Editing a minibinder against an archaeal NADH:ubiquinone oxidoreductase subunit

The target was the NADH:ubiquinone oxidoreductase 30kDa subunit domain-containing protein of a Thermoproteota archaeon.

Target sequence: MVREMSGETLESMIPWAEEVREERTGVIEVRVPREKLRDTVLAVKRAYGMIQASMITGTDFGDRFELAYFIWLHSPKVYVVLKTSCPRDSPEVDTLVDMIPGVHIYENEVYDLLGVNFRGNDRLVSPFLKPETMRPDEYPLRKDWRRGDAK

Starting binder sequence: GDAELARRAAEVIRELGLGEPEPEEIDILRPREPGRRVKAIYRDADDDQRVFIFERVGDRLELLNAFVQR

Predicted complex (target, then binder):
């Protein structure tokens, strides 16, 4: 029911999307260039009103980090998994802290654990989730991280 | 503390059939405040990083998400 209508609706409002795909009923994956991340969130907010981030995950693909923003759309009761990438050797994206309630904590998690900078968020701190015994430049969610010896 | 969380994480991961890490192989990533999400990571036998996101519910860990970084 919600699957086709929500996916087609998202494609039409996000023409810059590189991919829009329903992962399962009520969960739609959207991939955008990082330069369009804020435009995507703005379009979704204008169309659906109240939205909420429940999680950001970051994955290390070796040459890039992929960020997945799990965004709940209250009115249609749909999750949008908004994906974007940044280069691993210059890892930054624009902050969403001004647009999405509660996203700061998840941006801080990714900053702390992967070393991604969120431009415009001047309240990122480290250590945040990583133990105090880890060095400031130690990123435990990077795929090449090893406890105690590899940097 | 983190040692107890690592033991509980290992138990849940094994119970769900998602791996058999020893608690000592698990690194716990969490805020200091109780009641928040707990991430557990370990390196498996294939040298892939396994990542688990738990929610603390009383004395238990409930799995919210899991993924692998190959």
């Amino acid at each position: 029911m919600v699957r086709e209508m929500s996916g087609e609706t998202l494609e039409s409002m996000i023409p810059w999307a590189e991919e829009v795909r329903e992962e399962r009923t009520g969960v739609i994956e959207v991939r955008v260039p990082r330069e369009k991340l804020r435009d995507t969130v703005l379009a979704v907010k204008r169309a659906y009103g109240m939205i909420q981030a429940s999680m950001i995950t970051g994955t290390d693909f070796g040459d890039r980090f992929e960020l997945a923003y799990f965004i709940w759309l209250h009115s249609p009761k749909v999750y949008v998994v908004l994906k974007t990438s940044c280069p691993r050797d210059s890892p930054e994206v624009d902050t969403l802290v001004d647009m999405i309630p509660g996203v700061h904590i998840y941006e801080n998690e990714v900053y702390d654990l992967l070393g991604v900078n969120f431009r415009g968020n001047d309240r990122l701190v480290s250590p945040f989730l990583k133990p105090e015994t880890m060095r400031p430049d130690e990123y435990p969610l990077r795929k090449d991280w090893r406890r105690g010896d590899a940097k | 503390g983190d040692a107890e969380l690592a033991r509980r994480a290992a138990e849940v991961i094994r119970e769900l059939g998602l791996g058999e890490p020893e608690p000592e192989e698990i690194d716990i990533l969490r805020p200091r405040e109780p009641g928040r999400r707990v991430k557990a990571i370990y390196r498996d036998a294939d040298d892939d990083q396994r990542v688990f996101i738990f929610e603390r519910v009383g004395d238990r860990l409930e799995l919210l998400n899991a993924f692998v970084q190959r």

All structures and binding outcomes described here were computed rather than measured.

The first trial made Glu25→Ile + Lys39→Arg on the binder. The loop residue Glu25 had hydrogen-bonded through its backbone to target Arg147, and Lys39, on strand 2, had formed a salt bridge with target Glu109. The variant was predicted to be far less able to bind than the starting design, which remained the incumbent. It could not be placed reliably on the target, and neither edit could be blamed alone.

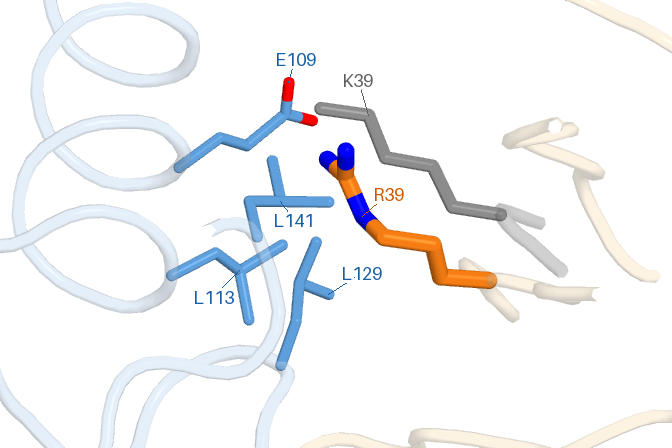
Binder Lys39→Arg, with the old side chain gray, the new one orange, and target Glu109, Leu113, Leu129 and Leu141 blue. In every panel, a dashed line is a polar contact in that particular model; a bond that most other predictions lack is treated as absent in the text.

In Phe52→Tyr + Gln69→Leu, Phe52 on strand 3 had lacked a steady partner, while Gln69 on strand 4 had touched target Thr59 and hydrogen-bonded to the backbone of target Asp60 and Leu141. The modelled interface became far weaker, and the pair was dropped. No clear binding mode emerged, possibly because a leucine side chain cannot make those bonds.

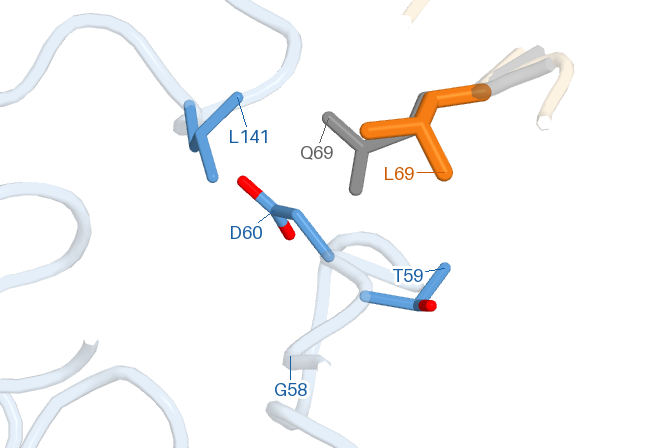
Binder Gln69→Leu, overlaid on the earlier pose, near target Thr59, Asp60 and Leu141.

Glu25→Ile + Asp27→Ser changed two partners of target Arg147: Glu25 had bonded to it through the backbone, and Asp27, on strand 1, had paired with its charge while resting against target Trp145. Predicted binding was greatly reduced, and the incumbent stayed. The variant's position was uncertain, and the lost salt bridge may have contributed.

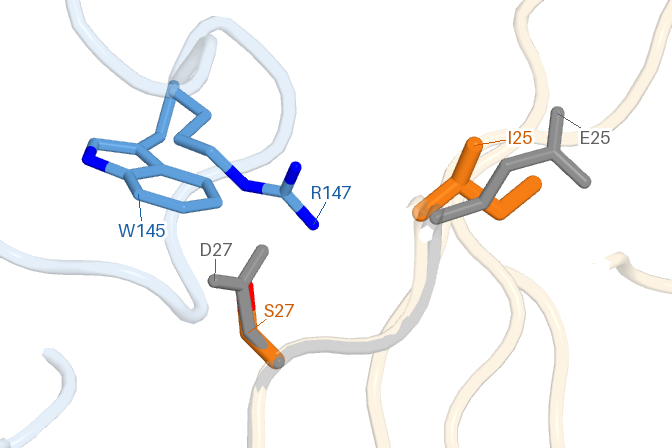
Binder Glu25→Ile + Asp27→Ser, overlaid on the earlier pose, near target Trp145 and Arg147.

Gln49→Ile replaced a strand 3 residue that had hydrogen-bonded to the backbone of target Pro140. Computed affinity decreased relative to the incumbent, which was retained. No dependable complex resulted, suggesting that the target backbone here needed a polar partner.

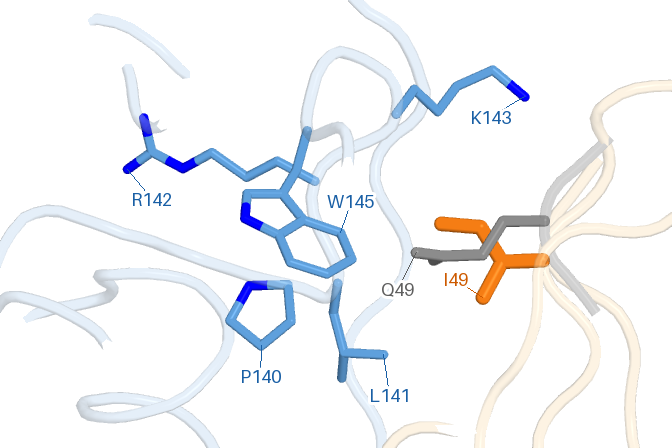
Binder Gln49→Ile beside target Pro140, Leu141 and Arg142.

Asn65→Tyr altered a strand 4 residue that had only grazed target Met55 and Thr57. Predicted binding improved, and the variant became the incumbent. Tyr65 lay against target Met55, Thr57 and Phe70, its ring probably covering surface that the short amide could not. Binder Phe67 also gained contact with target Thr57 and Thr59, and binder Lys39 with target Leu129.

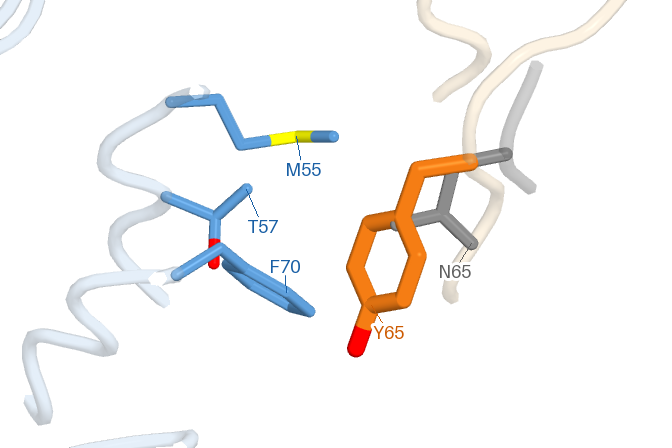
Binder Asn65→Tyr beside target Met55, Thr57 and Phe70.

Next came Arg32→Trp + Arg43→Leu. The loop residue Arg32 had formed a salt bridge with target Glu132 and bonded to the backbone of target Lys130. Arg43, on strand 2, had bonded to the backbone of target Lys143 and Trp145 and lain against the like-charged target Arg146. The variant was expected to be far less able to bind and was discarded. It had no reliable placement; lost hydrogen bonds may have outweighed any relief of repulsion.

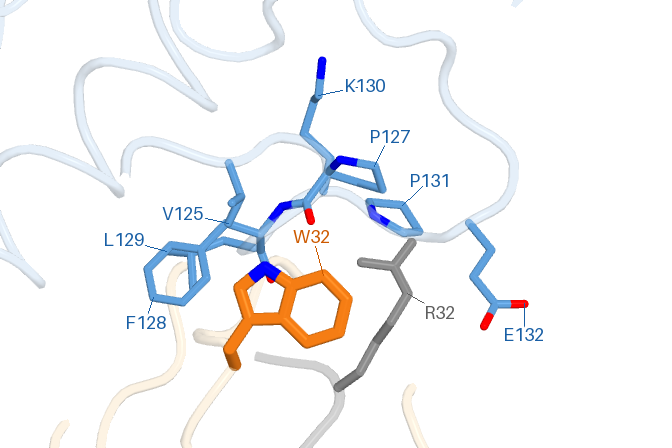
Binder Arg32→Trp, overlaid on the earlier pose, near target Lys130, Pro131 and Glu132.

Arg30→Met changed a strand 1 residue joined to target Leu129 by a hydrogen bond between backbones. Under this edit the predicted interface became far weaker, so arginine stayed. The bound arrangement was uncertain. Since methionine could make the same backbone bond, the contacts did not explain the loss.

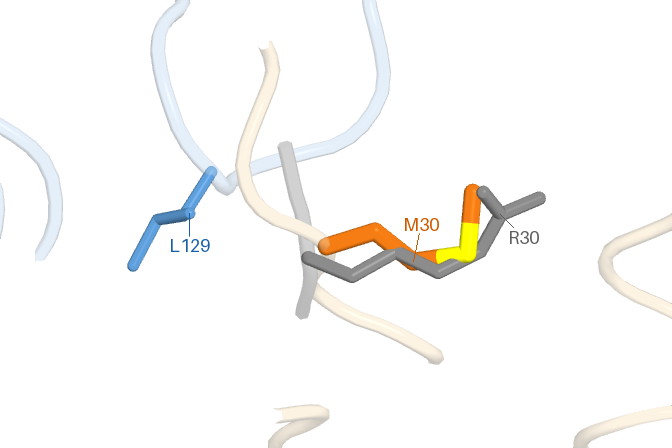
Binder Arg30→Met beside target Leu129.

In Glu25→Met + Val51→Ala, the Glu25 backbone had bonded to target Arg147, and Val51, on strand 3, had touched target Leu141. Modelled binding was sharply reduced, and neither edit was kept. No trustworthy complex was found. Alanine may have left a gap, although the loss of glutamate could also have mattered.

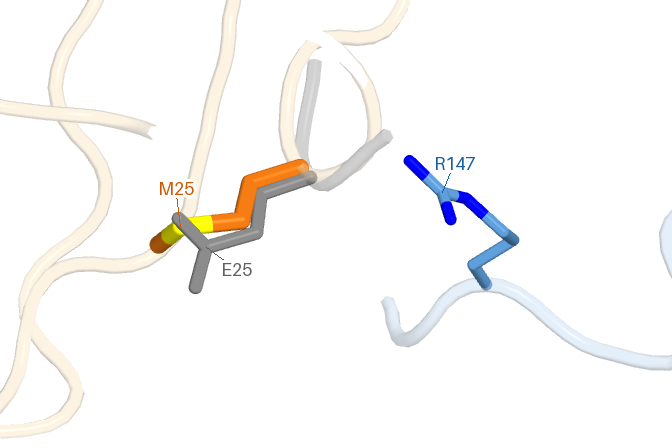
Binder Glu25→Met beside target Arg147.

Before Leu29→Phe + Lys39→Val, Leu29 on strand 1 had touched target Leu113 and Pro140, while Lys39 had paired with target Glu109 and touched target Leu113 and Leu129. Computed affinity increased, and both edits entered the incumbent. Phe29 kept the leucine's partners and added target Leu129, Pro131, Met134 and Trp145, apparently filling a hydrophobic pocket. Val39 retained target Leu113, and binder Arg37 took over the salt bridge, giving up its bond to the backbone of target Ser54. The two edits' contributions could not be separated.

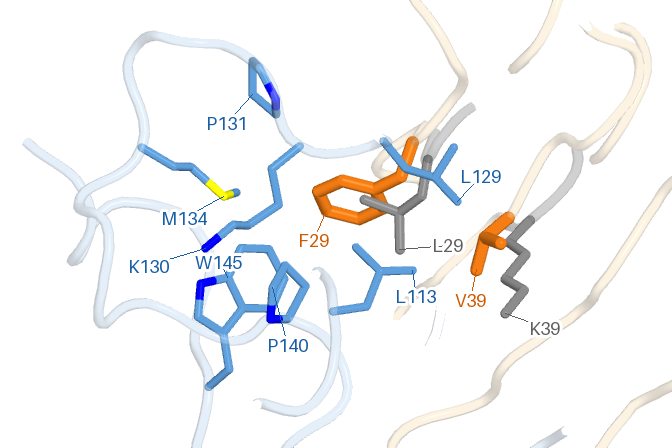
Binder Leu29→Phe + Lys39→Val among target Leu113, Leu129, Pro131, Met134, Pro140 and Trp145.

Ile53→Leu + Phe67→Tyr changed residues on strands 3 and 4 that had rested on target Met55 and Thr59, respectively. Predicted binding held about level, and the incumbent stood. Leu53 only brushed target Met55 and Thr57, while Tyr67 met target Thr57 and Gly58 and bonded to the latter's backbone. A loss and a gain may have cancelled.

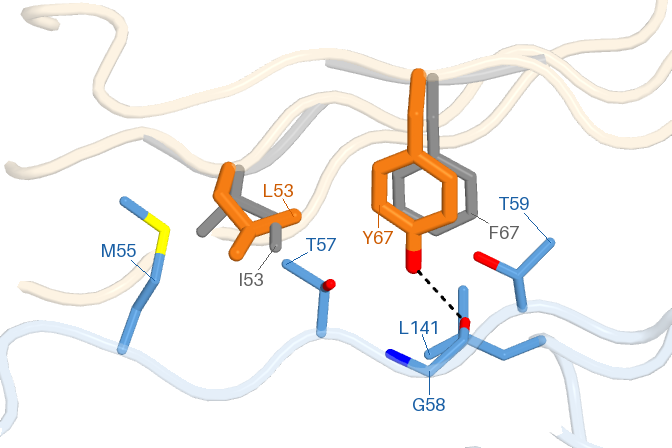
Binder Ile53→Leu + Phe67→Tyr beside target Met55, Thr57, Gly58 and Thr59.

Val51→Leu enlarged a side chain that had touched target Leu141. The variant was predicted to be far less able to bind and was set aside. Leu51 kept that contact, but binder Gln49 lost a hydrogen bond to the backbone of target Arg142. Leucine's shape may have disturbed the neighbouring polar contact.

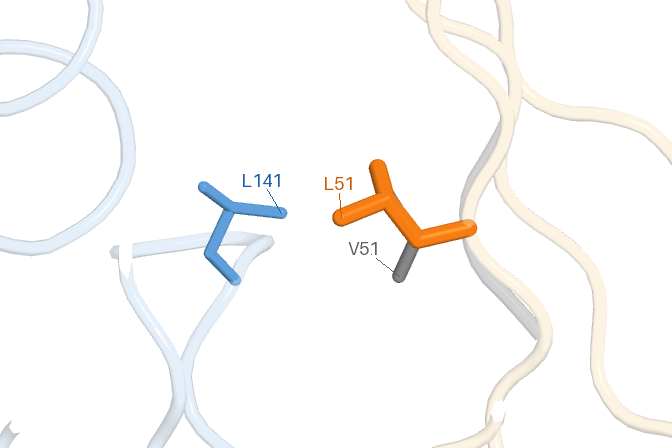
Binder Val51→Leu beside target Leu141.

In Glu25→Leu + Gln49→Ser, the Glu25 backbone had bonded to target Arg147, and Gln49 to the backbone of target Pro140 and Arg142. The computed interface became far weaker, leaving the incumbent unchanged. The variant found no convincing position. Serine may have been too short to replace glutamine, though its effect was not isolated.

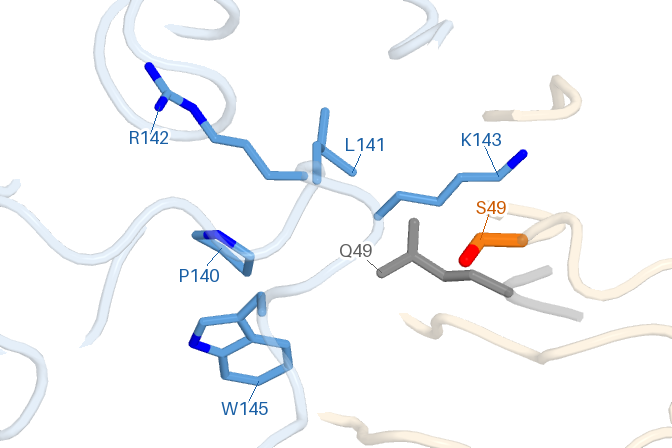
Binder Gln49→Ser beside target Pro140, Leu141 and Arg142.

Pro31→Ala + Phe67→Gln replaced a loop proline lying against target Leu129 and a ring lying against target Thr59. Predicted binding was enhanced, and both edits were carried forward. Ala31 scarcely reached target Leu129, but Gln67 hydrogen-bonded to target Thr59 and the backbone of target Gly58. Binder Arg32 shifted a bond from the backbone of target Pro127 to that of Phe128. Either a better polar match or a freer loop could have helped.

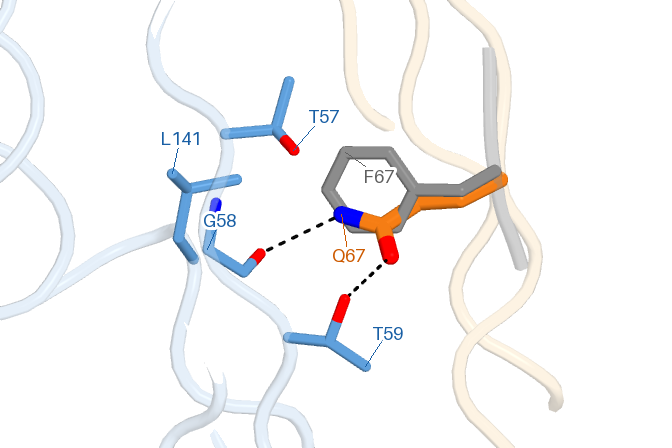
Binder Phe67→Gln beside target Thr57, Gly58 and Thr59.

In Val51→Trp + Leu64→Val, Val51 had contacted target Leu141, and Leu64, on strand 4, target Met55. Modelled affinity decreased, and the pair was not adopted. Both contacts persisted and Trp51 also reached target Thr57, but binder Gln67 and Arg32 lost their bonds to target Gly58 and Phe128, respectively. The bulky ring may have nudged the binder out of alignment, though the other edit could have shared responsibility.

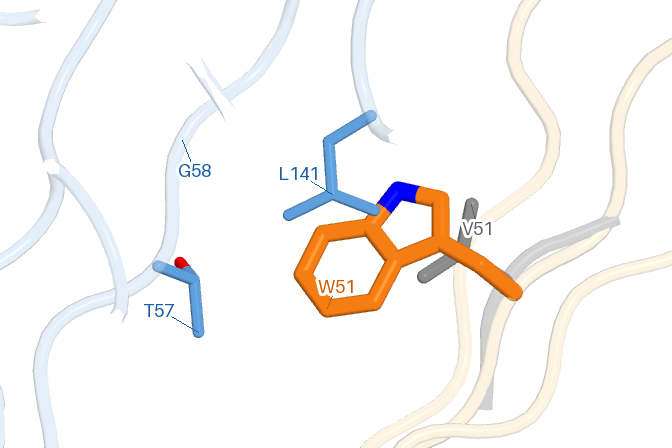
Binder Val51→Trp beside target Thr57, Gly58 and Leu141.

Asp27→Trp + Gln67→His replaced the salt-bridge partner of target Arg147 and the hydrogen-bond partner of target Gly58 and Thr59. Predicted binding worsened, and the incumbent remained. Trp27 lay against target Trp145 and Arg147, and His67 against target Thr59, but the polar links were gone. Packing alone apparently did not replace them.

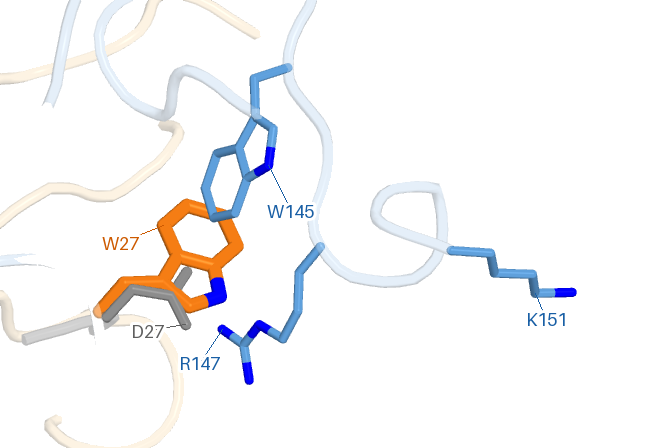
Binder Asp27→Trp beside target Trp145, Arg147 and Lys151.

Ile28→Tyr + Arg30→Glu fell on strand 1, where Ile28 had made no lasting contact and Arg30 had paired backbones with target Leu129. The variant was expected to be far less able to bind and was rejected. Tyr28 found no steady partner, and Glu30 lost the backbone bond, merely skimming target Phe128 and Leu129. Together with the methionine result, this suggested that arginine helped position the strand.

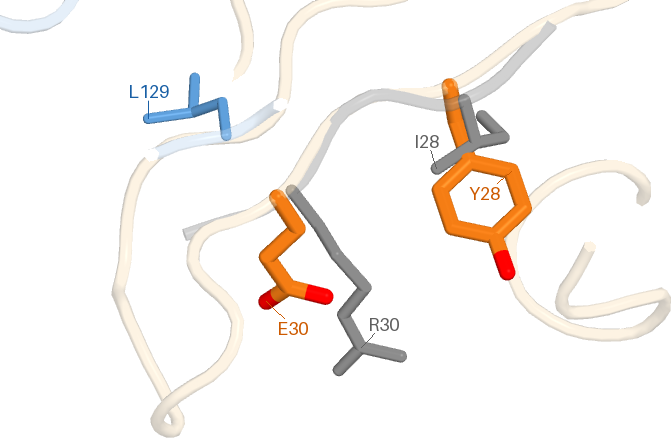
Binder Ile28→Tyr + Arg30→Glu beside target Leu129.

The best design overall carried Leu29→Phe + Pro31→Ala + Lys39→Val + Asn65→Tyr + Phe67→Gln. It was predicted to bind far better than the start, with a confidently modelled interface.

Final binder sequence: GDAELARRAAEVIRELGLGEPEPEEIDIFRAREPGRRVVAIYRDADDDQRVFIFERVGDRLELLYAQVQR

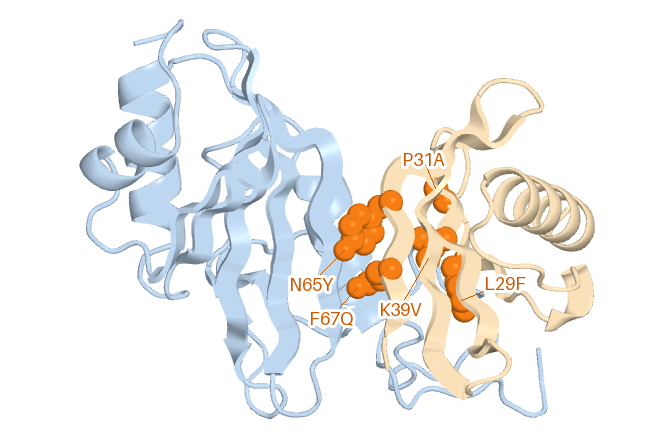
The final complex, with the target pale blue, the binder pale orange, and side chains that differ from the start as orange spheres.

The predictions favored aromatic binder side chains at two sites: Tyr65 over target Met55, Thr57 and Phe70, and Phe29 between target Leu113 and the long loop bearing Leu129, Pro140 and Trp145. Only Tyr65 was tested alone; Phe29 came with Val39, and Gln67 with Ala31. Against target Leu141, they preferred compact Val51 to every replacement tried.

Elsewhere they favored polar binder residues: glutamines at 49, 67 and 69 and arginines at 32 and 43 to hydrogen-bond with target backbone, and Asp27, Asp47 and Arg37 opposite target Arg147, Arg146 and Glu109, respectively. They disfavored variants that traded backbone-binding side chains for hydrophobic ones. They also favored keeping binder Arg30 and perhaps Glu25, which was never edited alone, although both bonded to the target only through their backbones.